The surface of the replication initiation protein covered by the binder consisted of two helical stretches and the loop between them, a mix of charged, aromatic and aliphatic side chains. The binder was a 94-residue minibinder. All the complexes described here were modeled, and every binding outcome is a prediction drawn from them, not a measurement.

Target sequence: MVMPLDELEKRIFCYLPIGSNMMVNSKEICRTFDIKDPKTLRDIIHGMVMKGYLIGSSRRKGGGYYLIDDDDERAEAISSLESQVRKEQKRINILKNGNLNEFAKVASEVRNGRN

Starting binder sequence: MDSWDYQREPPDFSREEALEFAKKLKEIVERESEDPEFREKMIKRLDSLIEFFEKGGKEPKFKPLSVKPKSIKDVIFLQLLRMLVRLAERLAKQ

The two are predicted to dock like this:
Amino acid sequence: MVMPLDELEKRIFCYLPIGSNMMVNSKEICRTFDIKDPKTLRDIIHGMVMKGYLIGSSRRKGGGYYLIDDDDERAEAISSLESQVRKEQKRINILKNGNLNEFAKVASEVRNGRN
Amino acid sequence: MDSWDYQREPPDFSREEALEFAKKLKEIVERESEDPEFREKMIKRLDSLIEFFEKGGKEPKFKPLSVKPKSIKDVIFLQLLRMLVRLAERLAKQ
Repeated sequence: MVMPLDELEKRIFCYLPIGSNMMVNSKEICRTFDIKDPKTLRDIIHGMVMKGYLIGSSRRKGGGYYLIDDDDERAEAISSLESQVRKEQKRINILKNGNLNEFAKVASEVRNGRN
Repeated sequence: MDSWDYQREPPDFSREEALEFAKKLKEIVERESEDPEFREKMIKRLDSLIEFFEKGGKEPKFKPLSVKPKSIKDVIFLQLLRMLVRLAERLAKQ
């Protein structure tokens, strides 16, 4: 069901608290494990989730990561991702349905300082 | 506004429960942390926390450890220390 973690992933996983109460912010994790930056950490965490590890995240108070412990935490982690998916779907729909001829006129107007 | 619904507090330990936990963690770290440099730094921090939990008074300053954990055991010990620091911060506000 879950795929195995590599050594760095195991260390990160064991550092994460159970539940969001004590979530660990990205900068602390990066410093503790010599990870270049929060983006690199986010990619590592993404990979761990894709391996089946239930890691939640929150942006409040500078953000952080935790091990999901109950259905409320599950719902919170999913809700953030669902909101992001809805935003991306909206962006896809706008790009998909835009009228190229009308946009060319808008682009000309903006370039001329009229928009 | 509703962001408070997703924030959770550290465990609801009394000062006495936090003290007992810190003493137990110190004993385990003394026996089971194999990296002497990390072990020494952990014990110094746990001793500061024990003093705070015993005596109360001023909130101790907790700086990040200068030595990074290399083993899974030491990572777990550091995570538990972090929990105790958060408890100390909460109790200091009471």

The starting design could not be placed on the target with confidence. Each round made substitutions in the parent sequence, meaning the best binder up to that point, and was judged against it.

Round 1 combined K68->V, in a binder loop, with R86->V, in helix 4, and ranked far better. A well-defined complex appeared, with V68 against target F33 and V86 against target M22. Replacing long, charged side chains with compact hydrophobic ones plausibly suited these nonpolar partners, though neither substitution was tested alone. Both were carried forward.

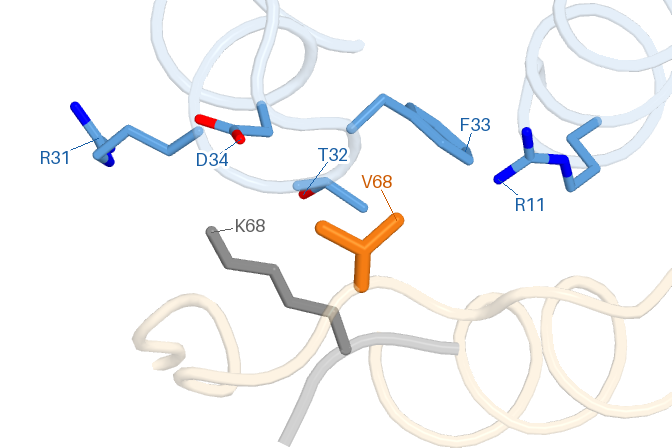
K68->V near target R11, R31, T32, F33 and D34, with the old side chain in gray, the new one in orange and target residues in blue. Here and below, any dashes link polar atoms that lie close in one sampled model; a bond that most other predictions lack is treated as absent in the text.

Round 2 tried Q7->Y in helix 1 and R82->H in helix 4, and predicted affinity decreased sharply. The variant had no reliable placement. Binder Q7 had only grazed target I18, but R82 had hydrogen-bonded to the backbone of target M22 and M23, lain against V24 and formed a salt bridge with E28. Histidine is shorter and mostly uncharged, making it the likelier culprit, although the tyrosine may have contributed. The parent sequence stayed.

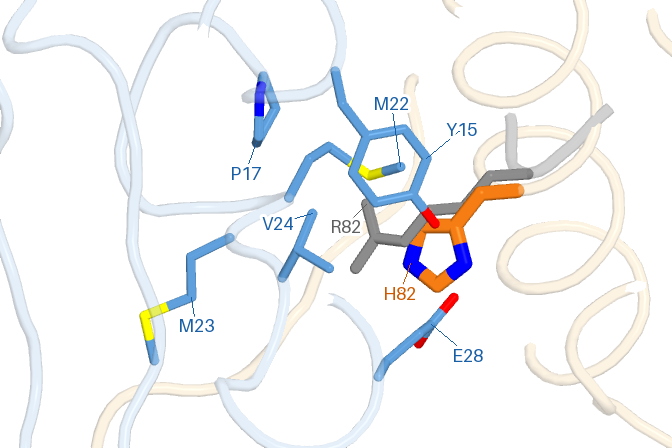
R82->H with target Y15, P17, M22, M23, V24 and E28.

In round 3, M83->Q in helix 4 was predicted to improve binding. Neither side chain held a steady contact with the target. Elsewhere, binder Q7 settled against target I18 and gained hydrogen bonds to the backbone of F13 and I18, while binder R8 lost contact with target D69. The benefit therefore seems to have been indirect, and Q83 was kept.

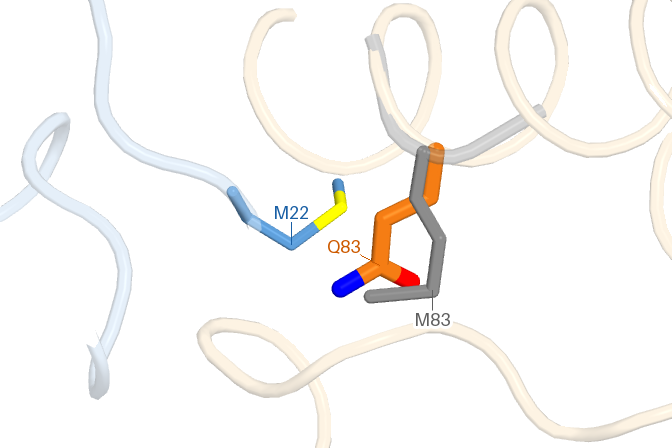
M83->Q beside target M22.

Round 4 paired Q7->G with the loop substitution E9->V and ranked worse. Binder Q7 had hydrogen-bonded to the backbone of target F13, L16 and I18, whereas glycine only brushed P17 and I18. Valine at position 9 scarcely reached target M22, against which the longer glutamate had rested. New contacts elsewhere, including binder P11 with target N21, apparently did not compensate, and the pair was dropped.

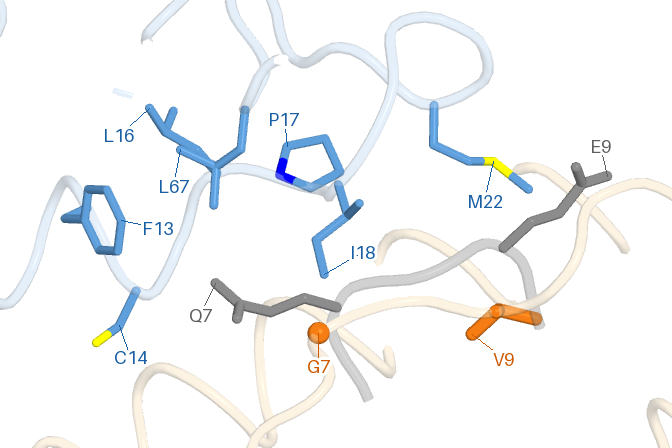
Q7->G and E9->V with target F13, C14, L16, P17, I18, M22 and L67.

With V75->A in helix 4, the round 5 variant was predicted to bind much more weakly. Valine had sat among target R11, C14, Y15 and F33, and alanine reached only R11. Binder I76 and Q79 picked up contacts with target C14 and Y15, respectively, while binder Q7 lost its hydrogen bonds. In this parent sequence, trimming the side chain seems to have cost hydrophobic contact and unsettled the wider interface. Valine was retained.

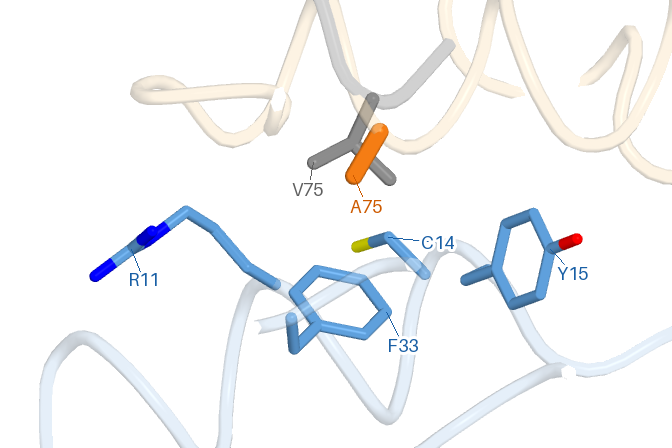
V75->A among target R11, C14, Y15 and F33.

Round 6 introduced F62->W in a loop and L78->P in helix 4, which ranked far worse. Binder F62 had lain against target E28 and L78 against target Y15, but the variant's position became uncertain. Proline lacks the backbone NH needed within a helix and may have distorted helix 4, although the bulkier tryptophan could also have been responsible. Neither was kept.

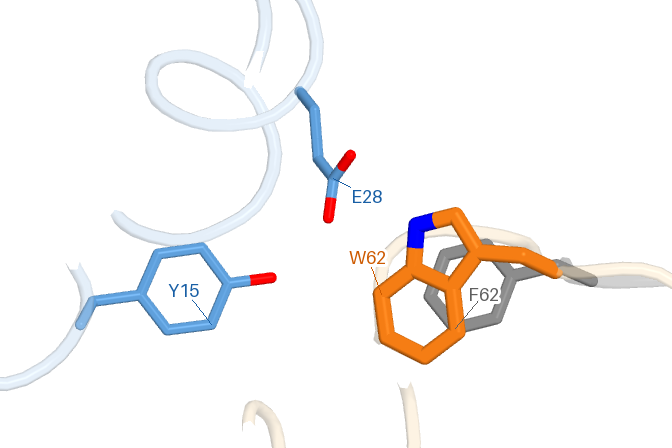
F62->W near target Y15 and E28, with the variant laid onto the earlier design's pose.

I72->P, near the start of helix 4, was the only substitution in round 7, and it was predicted to impair binding severely. Isoleucine had contacted target K10, R11 and C14, whereas the proline variant gave no trustworthy complex. The long lysine and arginine side chains offer nonpolar surface that a branched hydrophobic residue can cover, and proline probably could not do the same. I72 stayed.

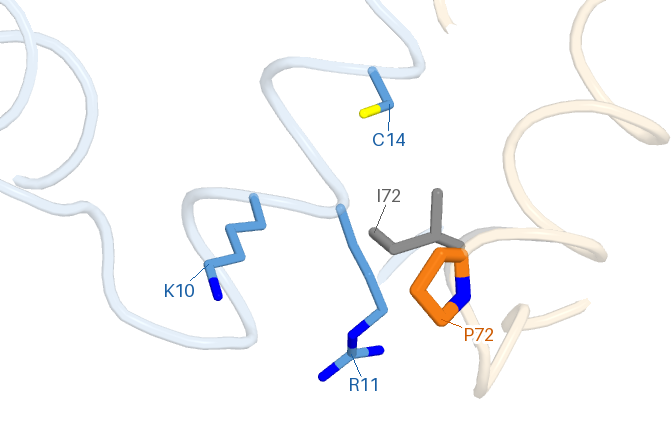
I72->P near target K10, R11 and C14, with the variant laid onto the earlier design's pose.

Round 8 shrank two helix 4 residues through I76->A and Q79->G, and predicted affinity increased. Position 76 had no lasting target contact before or after. Binder Q79 had skimmed target Y15, L16 and P17, and glycine skimmed only Y15, while binder Y6 gained a contact with target C14. Removing bulk that contributed little may have let the binder seat more comfortably. Both substitutions entered the parent sequence.

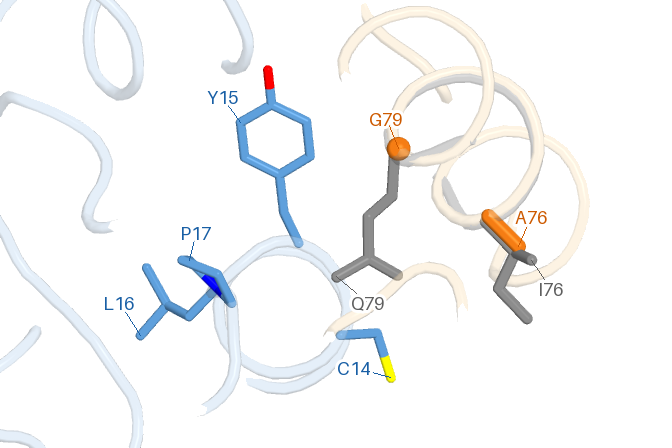
Q79->G and I76->A with target C14, Y15, L16 and P17.

Round 9 tested I72->P on this updated parent sequence, and it ranked far worse. Proline kept none of the isoleucine's contacts with target K10, R11 and C14. Binder Y6 also came away from target C14 and binder V75 from target F33, and the backbone hydrogen bond to target R11 passed from binder P69 to K70. The disturbance thus spread beyond position 72, and the variant was discarded.

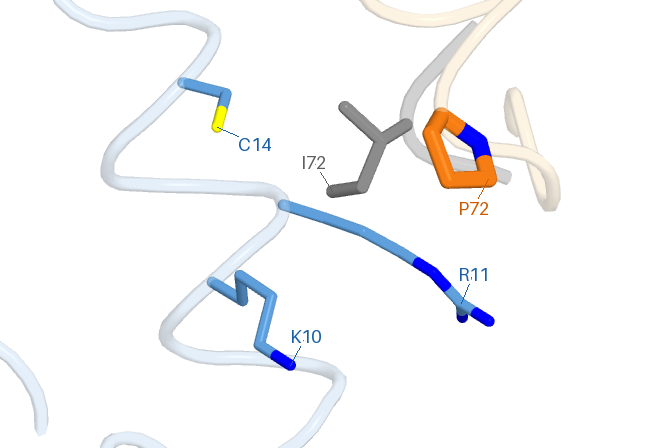
I72->P beside target K10, R11 and C14.

In round 10, D2->N together with V75->A gave a design predicted to bind more tightly. Position 2, in a binder loop, made no steady target contact in either form. Alanine at 75 kept target R11 and F33 but gave up C14 and Y15. Further along helix 4, Q83 gained contacts with target P17 and M22, and R82 a hydrogen bond to the backbone of target M23, while binder Y6 and Q7 lost their bonds to the target backbone.

The same alanine had been costly in round 5. The smaller residues now at 76 and 79 may have allowed helix 4 to settle differently, but an effect of D2->N cannot be excluded. Both substitutions were carried forward.

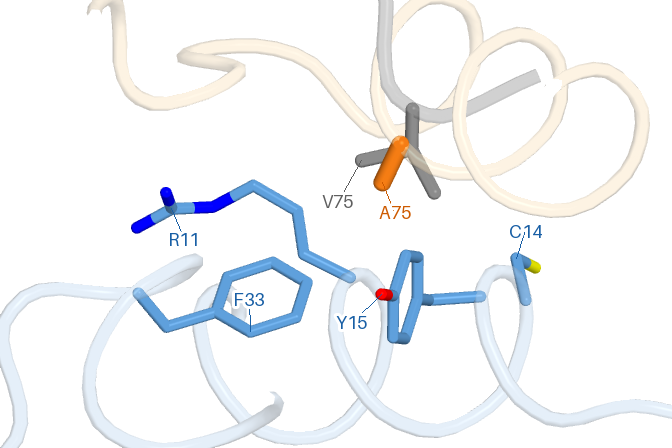
V75->A with target R11, C14, Y15 and F33.

Round 11 made E20->A in helix 2 and K70->Q in a loop, leaving predicted affinity essentially unchanged. Position 20 stayed clear of the target, and lysine and glutamine at 70 each made only glancing contact with target R11. Neither charge appeared important, and the parent sequence was retained.

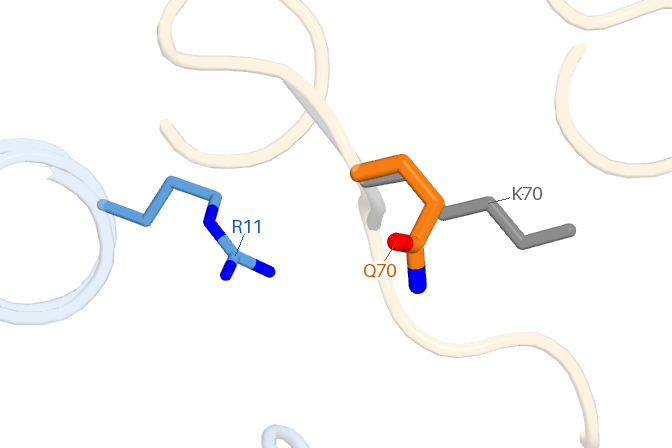
K70->Q beside target R11.

Q7->M and the loop substitution S66->G, in round 12, ranked about level with the parent sequence. By then binder Q7 only grazed target I18, and methionine had no persistent contact. Position 66 had none either way, so there was little to lose. The pair was not adopted.

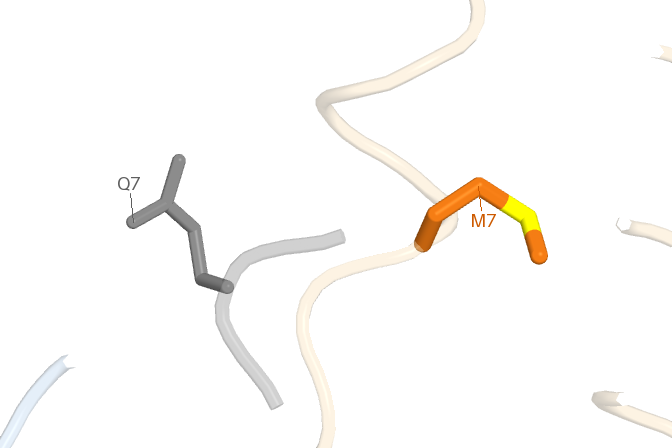
Q7->M, with the old binder laid onto the new pose and no target residue close enough to be drawn.

Round 13 combined I72->V and Q83->R, both in helix 4, with no appreciable change in predicted binding. Valine held target K10 and C14 but lost E7, and arginine held target M22 but lost P17. Binder R8 gained a salt bridge with target D69, and binder L87 a contact with M22. These small gains and losses may have offset one another, and the parent sequence stood.

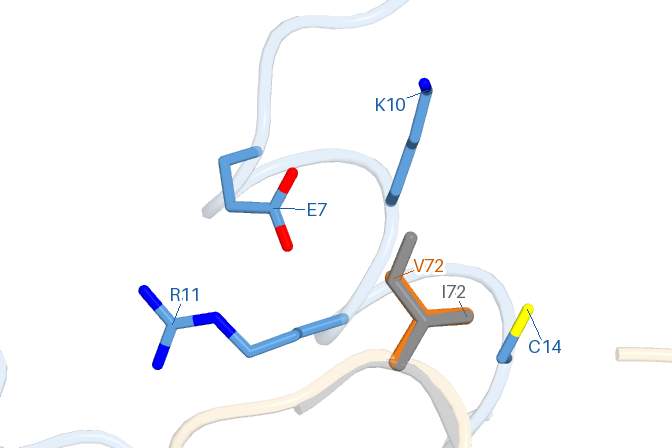
I72->V with target E7, K10, R11 and C14.

For round 14, V68->P and A75->L were made together, and predicted affinity decreased steeply. Binder V68 had rested on target T32 and F33, whereas proline only brushed T32 and D34. Leucine reached target R11, C14, Y15 and F33, but the binder shifted, pulling its P69 off target F33 and its I72 off target K10 and C14. New hydrogen bonds from binder Y6 and Q7 did not rescue it. Either a stiffened loop or an oversized residue at 75 could explain the shift, and both substitutions were dropped.

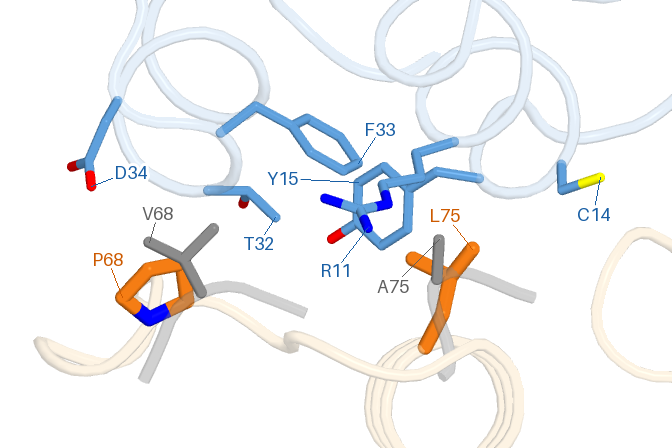
A75->L and V68->P with target R11, C14, Y15, T32, F33 and D34.

Round 15 tested I72->V alone, and it ranked much the same as the parent sequence. Valine again kept target K10 and C14 while losing E7. Unlike proline, a slightly smaller branched side chain evidently preserved what mattered here. Isoleucine remained.

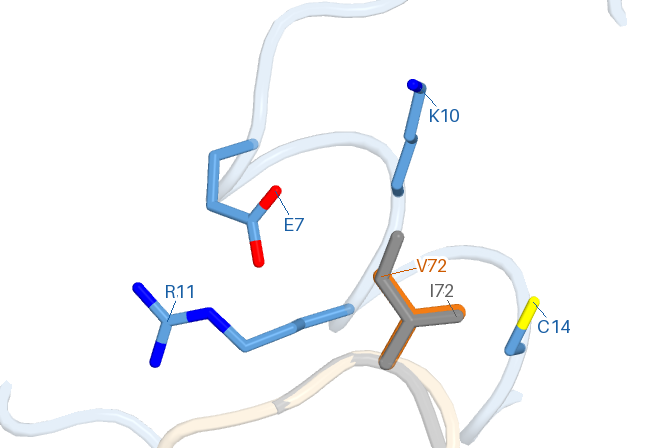
I72->V beside target E7, K10, R11 and C14.

In round 16, Q7->M on its own made no real difference to predicted affinity. The faint contact with target I18 disappeared, suggesting that this parent sequence did not rely on binder position 7. Glutamine stayed.

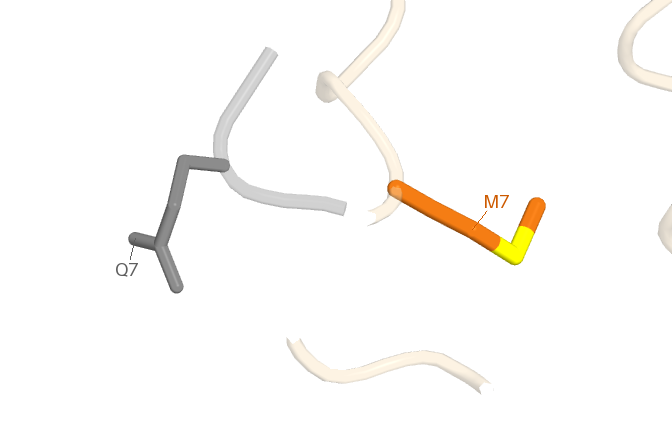
Q7->M shown with the old binder laid onto the new pose, where no target residue lies near enough to be drawn.

The best design overall came from round 10. It carried D2->N, K68->V, V75->A, I76->A, Q79->G, M83->Q and R86->V, ranked far better than the start and had a confidently predicted interface.

Final binder sequence: MNSWDYQREPPDFSREEALEFAKKLKEIVERESEDPEFREKMIKRLDSLIEFFEKGGKEPKFKPLSVVPKSIKDAAFLGLLRQLVVLAERLAKQ

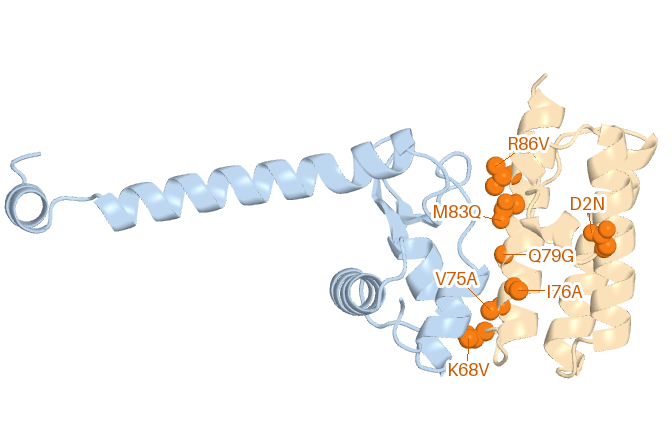
The whole final complex, with the target in pale blue, the binder in pale orange and side chains that differ from the start as orange spheres.

For this target, the predictions favored an interface carried by binder helix 4 and the loop before it. In that loop, V68 and P69 covered target T32 and F33, and the P69 backbone hydrogen-bonded to target R11. Along the helix, the favored residues were isoleucine or valine at 72 against target K10 and C14, leucine at 78 against target Y15, and valine at 86 against target M22. Glutamine was preferred to methionine at 83, beside target P17 and M22. Small residues did well at 75, 76 and 79, but alanine at 75 did so only alongside the other two and D2->N.

The main polar anchor appeared to be binder R82, whose length and charge let it reach both target E28 and the backbone of M22 and M23. Binder R90 added hydrogen bonds to target N21, and binder E9, P11 and P64 supplied outlying contacts, though none of these was varied alone. The predictions argued most clearly against proline at 72. Proline at 68 or 78, leucine at 75 and histidine at 82 also deserve caution, although each was seen only in a pair.